# Mutating a helical minibinder against a BhlA-like holin

The starting design is an 82-residue minibinder whose two helices lie along a helical stretch of a BhlA-like holin from Lactobacillales.

Target sequence: MDLLTKIGENPENVTFATLFVGLLVWVMRANTDRENRYMQIISDLTDSLKSLDLIEKTVNEIKSKIER

Starting binder: ESPIVRIFRRLISLIAAQEARAREIERQLRELRARGPGPPGAPEIEELIEEVRANIEQLIAIKIVAERVLEELEEEEAEESN

Backbone model:
Amino acid sequence: MDLLTKIGENPENVTFATLFVGLLVWVMRANTDRENRYMQIISDLTDSLKSLDLIEKTVNEIKSKIER
Amino acid sequence: ESPIVRIFRRLISLIAAQEARAREIERQLRELRARGPGPPGAPEIEELIEEVRANIEQLIAIKIVAERVLEELEEEEAEESN
């Protein structure tokens, strides 16, 4: 459980989200219904974060071209 | 005050921060579209705006589900206290 506490204290990090997912899945193994709900939340959030990263990267590239 | 409840409170806060990030990206995209010269008005900027808006809707939906999970966890703790 110490990892969960450290994850909550660290600022913005994709790494803490990955550790969070791993720990949640491991803890939830005793309850299949909760595991499915938690896995869905984490998976959907991960997809959203990846999409935002790509969009932000594209926006920065467009800005760089205009700046010239 | 269980660790899992604390985790879900942090998760909900993270989702809200990402929603704010997405809305700022949308604002920047609309600003880029308004500048106008060059090839834009092009499908690429409009498509990116649509993708960001879809992302915002998904973040809101994820937050609702996470809040429901938190509510259920808090009810279970109240029952155990009785």

On the first helix, binder F8, I15 and I25 rest against target Y38, L45 and L52 respectively, and binder R21 forms salt bridges with target D53 and E56. On the second, binder N55 hydrogen-bonds to target S48, while binder E72 and E76 pair with target R37 and R34.

All structures and binding outcomes here are computed, and none has been measured. Each variant adds mutations to the incumbent, the best design so far, and is compared with it.

## R10W + R21K + Q58R

Compared with the starting design, this variant is predicted to reduce affinity. Binder W10 gains packing on target F16 and A17, and R58 remains peripheral. Lysine at binder position 21 still pairs with target E56 but loses target D53 and L52, perhaps because it lacks arginine's reach and broad charged tip.

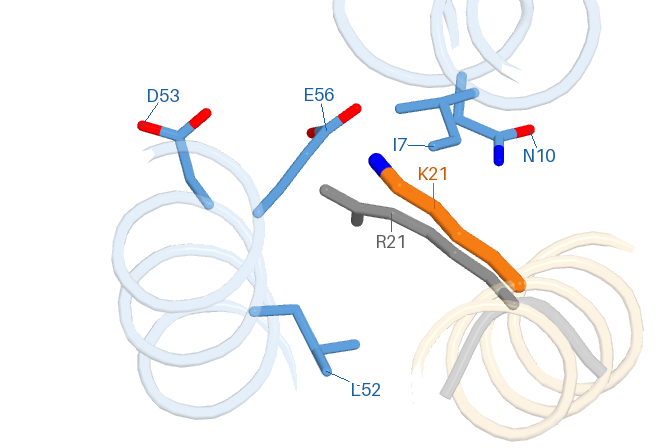
R21K near target L52, D53 and E56, with the old side chain gray, the new one orange and target residues blue. The close-ups each come from a single predicted structure, whose polar contacts are dashed; the text goes by what most predictions agree on, which may be fewer bonds.

## I7L + R21A + V52I + E76W

The predicted effect on binding is strongly detrimental. No reliable complex emerges, so new contacts are unknown. Alanine and tryptophan cannot supply the salt bridges of binder R21 and E76, a plausible cost beside the milder aliphatic swaps.

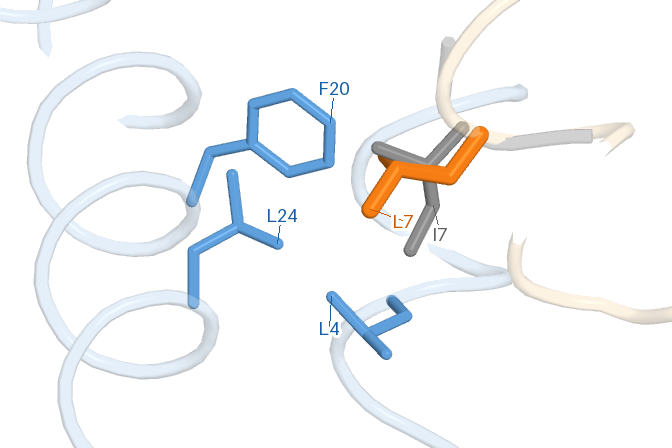
I7L laid onto the earlier pose, near target L4, F20 and L24.

## I4Q + L14F + G41L

In the modelled complex, this combination enhances affinity. Binder I4 only grazed target Y38, whereas Q4 hydrogen-bonds to target Y38 and W26. The larger F14 keeps target F16 and also reaches target L45 and L49. Binder L41 covers target I62 and I66, where glycine made no lasting contact, and binder P37, E44 and I45 join that patch. Burying more nonpolar surface probably helps, though the credit cannot be divided. All three mutations are carried forward.

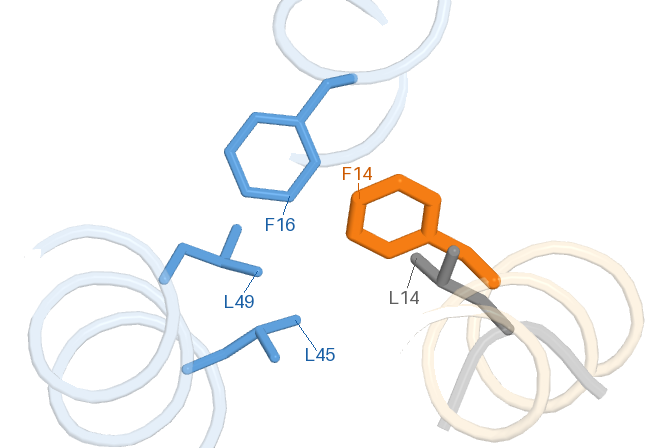
L14F with target F16, L45 and L49.

## Q18Y + E44L + N55Y

Given these mutations, the binder is expected to bind far worse. The model cannot place it with confidence. Binder Q18 lay against target L49, E44 against target I62, and N55 hydrogen-bonded to the side chain and backbone of target S48. Tyrosines may be too bulky for this central stretch.

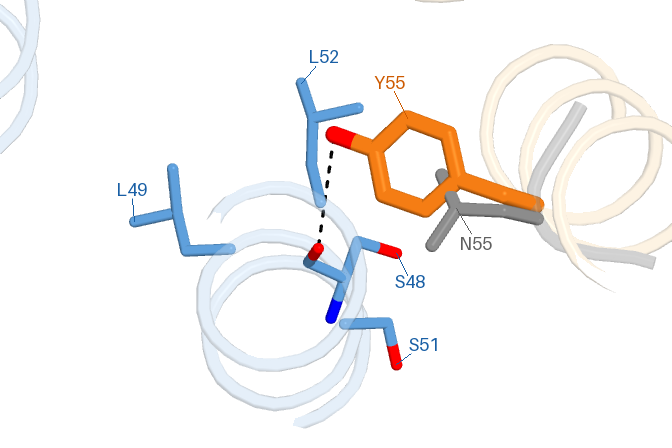
N55Y with target S48, L49, S51 and L52.

## Q4N + R21E + E44D + E72A

Relative to the incumbent, this variant is predicted to reduce affinity sharply. None of the new side chains holds a target contact. Binder E21 brings negative charge toward target D53 and E56, which should repel it, and A72 cannot pair with target R37. The shorter N4 and D44 may simply fall short of their former partners.

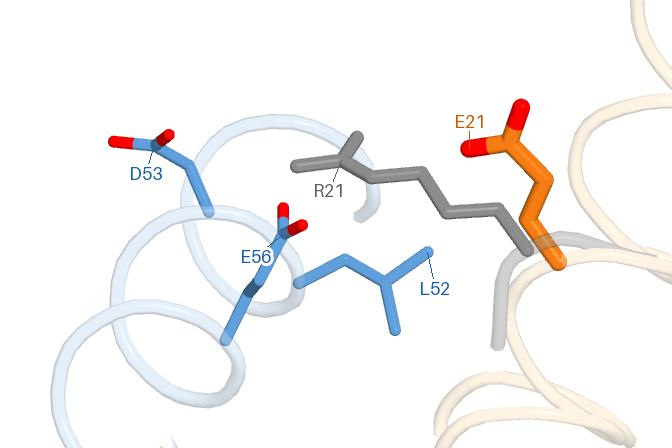
R21E with target L52, D53 and E56.

## Q4W + E44I + Q58Y + A66L

The computed effect on binding is highly unfavorable. Binder W4 trades glutamine's hydrogen bonds for packing on target V25 and W26. Binder I44 only brushes target I62, Y58 loses a hydrogen bond to the backbone of target D44, and L66 finds no partner. Binder F14 and I25 also slip off target L45 and L52, suggesting that the added bulk unsettles the central fit.

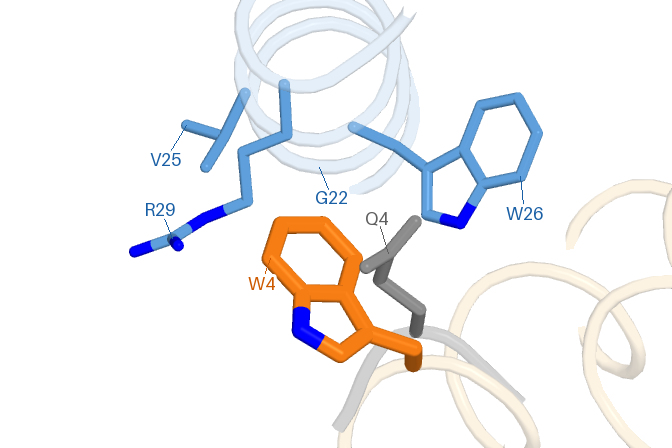
Q4W near target G22, V25, W26 and R29, with the old binder laid onto the new pose.

## Q4M + F14L + R21F

For the modelled complex, this is a strongly affinity-reducing change. The binder shifts position, and none of the new residues settles on the target. The hydrogen bonds of binder Q4, the packing of F14 and the salt bridges of R21 vanish together, which may leave too little to fix the helices in place.

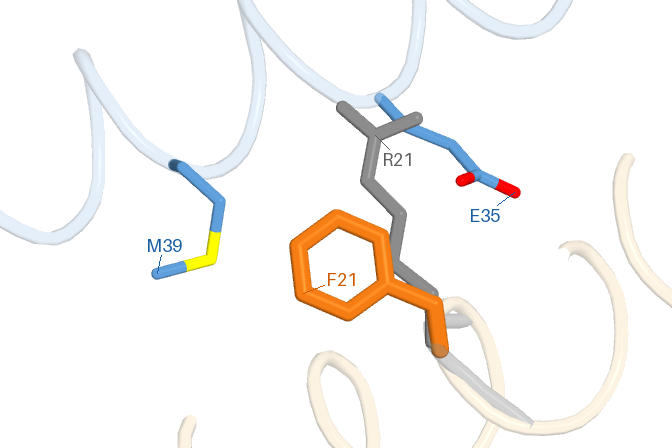
R21F near target E35 and M39, with the old binder laid onto the new pose.

## L11S + F14L + R21M + I25V

With these mutations, the binder is expected to bind much more weakly. No dependable pose is found. Methionine keeps some of binder R21's length but has no charge for target D53 and E56. The other mutations shrink side chains facing target L45, L49 and L52, probably thinning the hydrophobic seam.

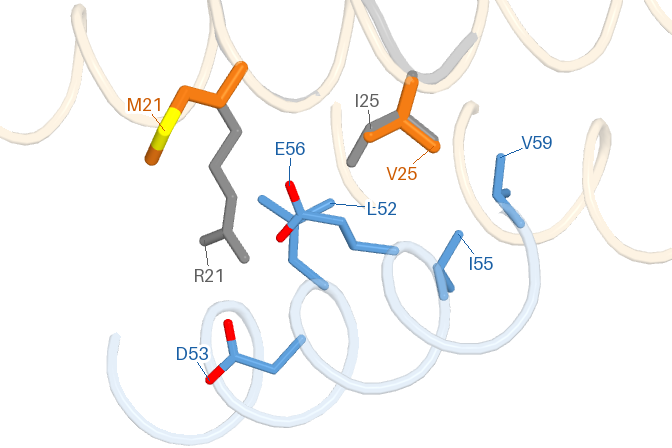
R21M + I25V laid onto the earlier pose, near target L52, D53, I55, E56 and V59.

## I7A + F8M + E46D + K63R

Compared with the incumbent, this variant is predicted to roughly preserve affinity. Binder positions 46 and 63 have no steady contact before or after, and I7 was marginal. Binder M8 keeps target Y38 while releasing target L23 and I41. Binder Q4 loses its hydrogen bond to target Y38, but new packing by binder L11 and V69 may compensate. The incumbent stays.

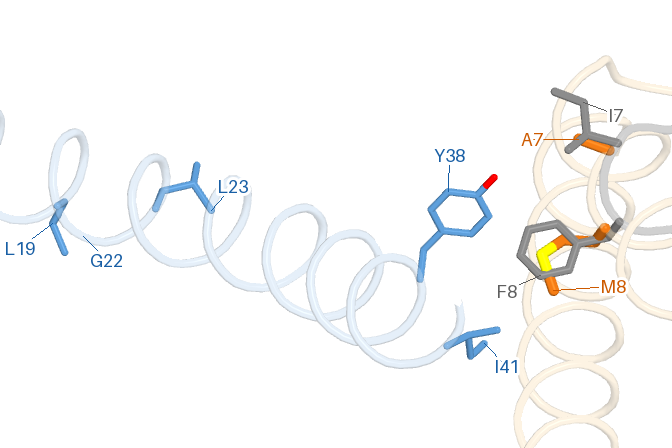
F8M + I7A with target L19, G22, L23, Y38 and I41.

## R21Q + A22V + R35Q + L73Y

The predicted effect on binding is very detrimental. Binder Y73 gains packing and a hydrogen bond at target Y38, V22 still meets target L52, and Q35 remains marginal. Binder Q21, however, offers target E56 only a neutral hydrogen bond and leaves target D53 and L52. Losing the charge pairing may outweigh the gains.

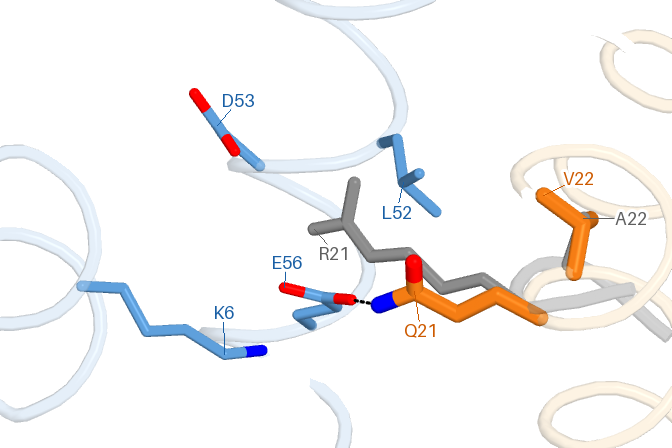
R21Q + A22V with target K6, L52, D53 and E56.

## Q28L + L29A + P43E + V65A

In complex with the target, this variant is computed to enhance affinity. Binder L28 exchanges a hydrogen bond to target K63 for packing on target V59 and K63, whose long stem is nonpolar. Binder A29 largely withdraws from target V59, possibly making room. Binder A65 still meets target I41, and E43 makes no steady contact. Nearby, binder L32 reaches target I66, L48 reaches target V59, and R35 pairs with target E67, suggesting a closer fit at this end. All four mutations are carried forward.

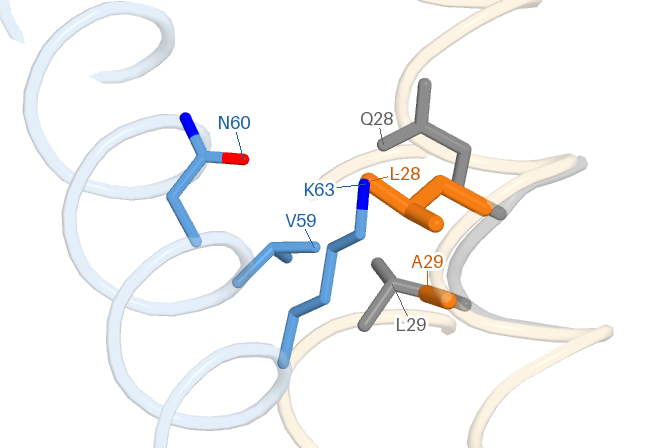
Q28L + L29A with target V59, N60 and K63.

## R35V + P37F + R68P

If the binder takes these mutations, it is expected to bind worse. Binder V35 forfeits the salt bridge to target E67, and F37 meets target I66 just as proline did. Binder P68 stays peripheral but may distort its helix. Binder L28 also loses target V59 and K63, consistent with this end loosening.

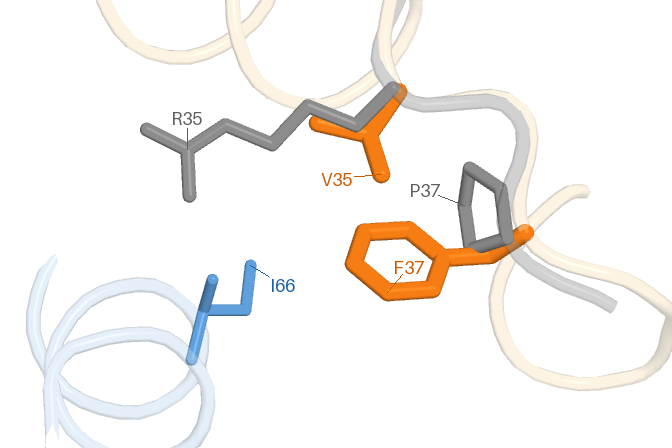
P37F + R35V near target I66, with the old binder laid onto the new pose.

## Q4S + A22V + I25V + E72M

Against the incumbent, this variant is predicted to reduce affinity substantially. Binder S4 loses the hydrogen bond to target Y38, and M72 touches target R37 without pairing with its charge. Binder V22 stays on target L52, but V25 trades that residue for target I55, and L28 loses its packing. Reshaping these neighbors may disturb how the first helix sits.

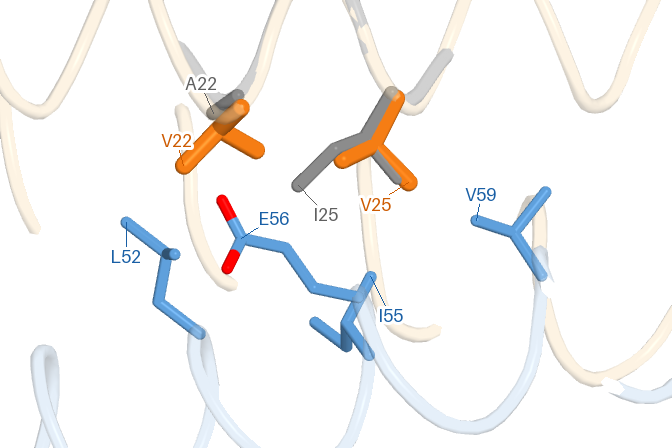
I25V + A22V with target L52, I55, E56 and V59.

## F8I + R21Y + V52F + N55A

The modelled effect on binding is severely unfavorable. The complex is too uncertain to read contacts from. Binder Y21 lacks the charge that matched target D53 and E56, A55 cannot reproduce the hydrogen bonds to target S48, and F52 may crowd target I55.

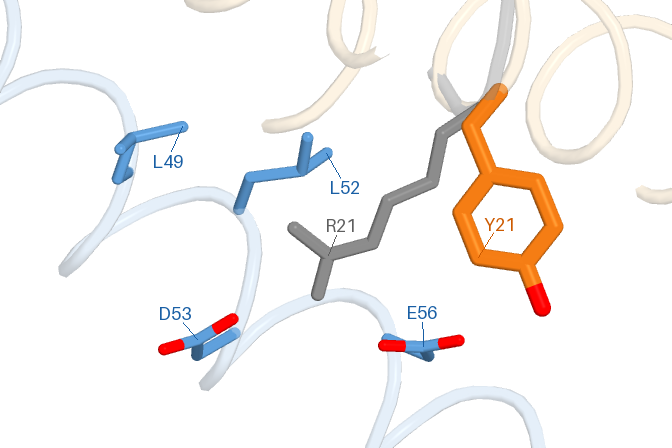
R21Y laid onto the earlier pose, near target L49, L52, D53 and E56.

## F8H + I62F + E76K

For the binder on its target, this is predicted to be a large affinity-reducing change. Binder H8 adds a hydrogen bond to target Y38, and F62 extends its packing from target D44 and L45 to S48. Binder K76, though, replaces a salt bridge with like charge beside target R34. Repulsion is a plausible cause, although the added contacts could also conceal strain.

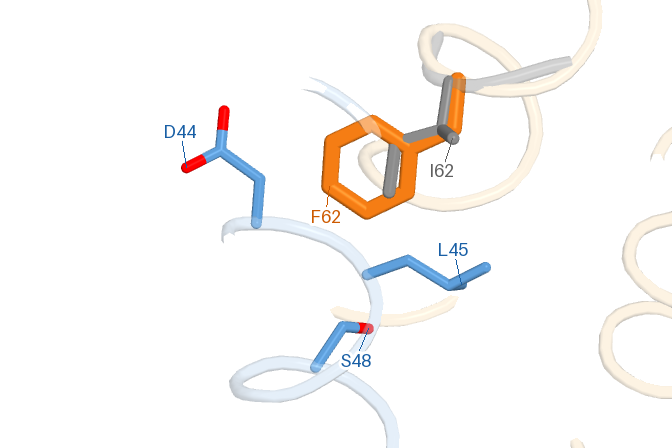
I62F near target D44, L45 and S48, with the old binder laid onto the new pose.

## Q4F + L11Y + F14V + R21I

Carrying these mutations, the binder is expected to bind far worse. No convincing docked arrangement results. The variant removes binder Q4's amide and R21's charge and shrinks F14 beside target L45 and L49. The larger Y11 is unlikely to replace what they provided.

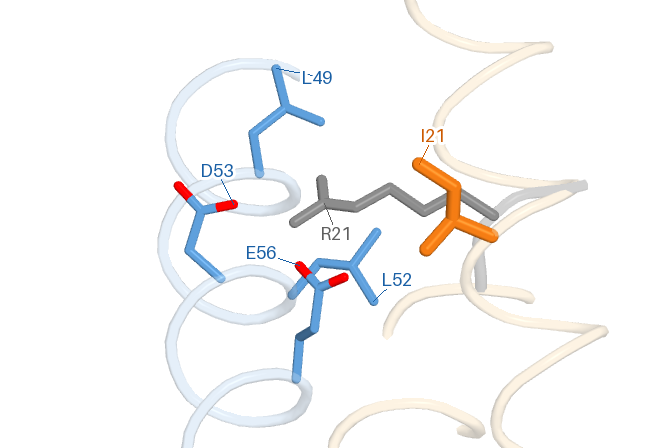
R21I laid onto the earlier pose, near target L49, L52, D53 and E56.

## I25M + L28I + L41A + N55Y

Compared with the incumbent, this variant is predicted to reduce affinity greatly. Binder Y55 packs broadly and still hydrogen-bonds to target S48, but no longer to its backbone. Binder M25 loses target L52, I28 loses target K63, and A41 leaves target I62. Binder A22 and L48 also part from target L52 and I55, as though the ring were propping the helices apart.

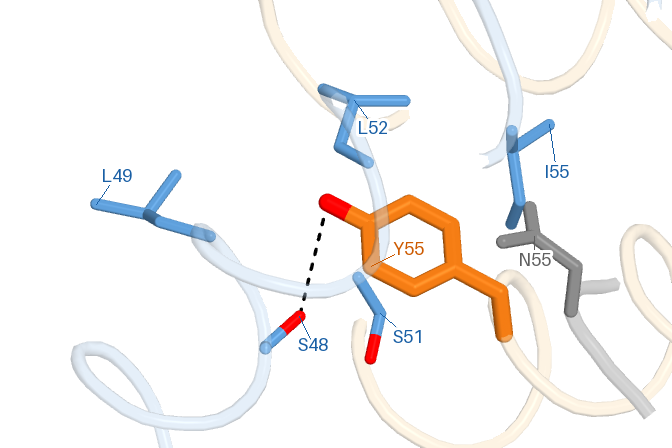
N55Y with target S48, L49, S51, L52 and I55.

## What this target wants from a binder

The best design carries I4Q + L14F + G41L and Q28L + L29A + P43E + V65A. Its modelled interface is confident, and it is predicted to bind far better than the start.

Final binder: ESPQVRIFRRLISFIAAQEARAREIERLARELRARGPGPPLAEEIEELIEEVRANIEQLIAIKIAAERVLEELEEEEAEESN

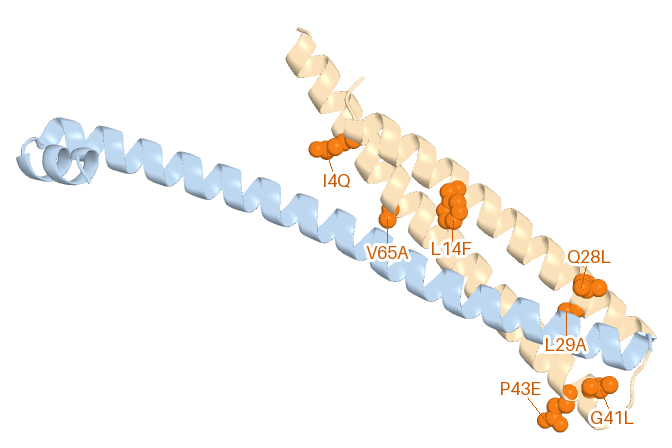
The final complex, with the target pale blue, the binder pale orange and side chains that differ from the start as orange spheres.

The predictions favor a long hydrophobic seam. Binder F14 and I15 cover target L45, A22 and I25 meet target L52, and L48 and V52 meet target I55. Leucines at binder 28, 32 and 41 extend the seam over target V59, I62 and I66.

They also favor matched polar partners: arginine at binder 21 for target D53 and E56, arginine at 35 for target E67, glutamates at 72 and 76 for target R37 and R34, and amides at 4 and 55 for target Y38 and S48. Every variant replacing binder R21, Q4, F14, I25 or N55 is predicted to bind worse, though always alongside other mutations, so no position's share is isolated.

Binder positions 7, 8, 46 and 63 appear to tolerate some change. The predictions argue against neutralizing or reversing paired charges, shrinking the seam's main side chains, and putting a bulky ring at binder 55, even when it adds contacts.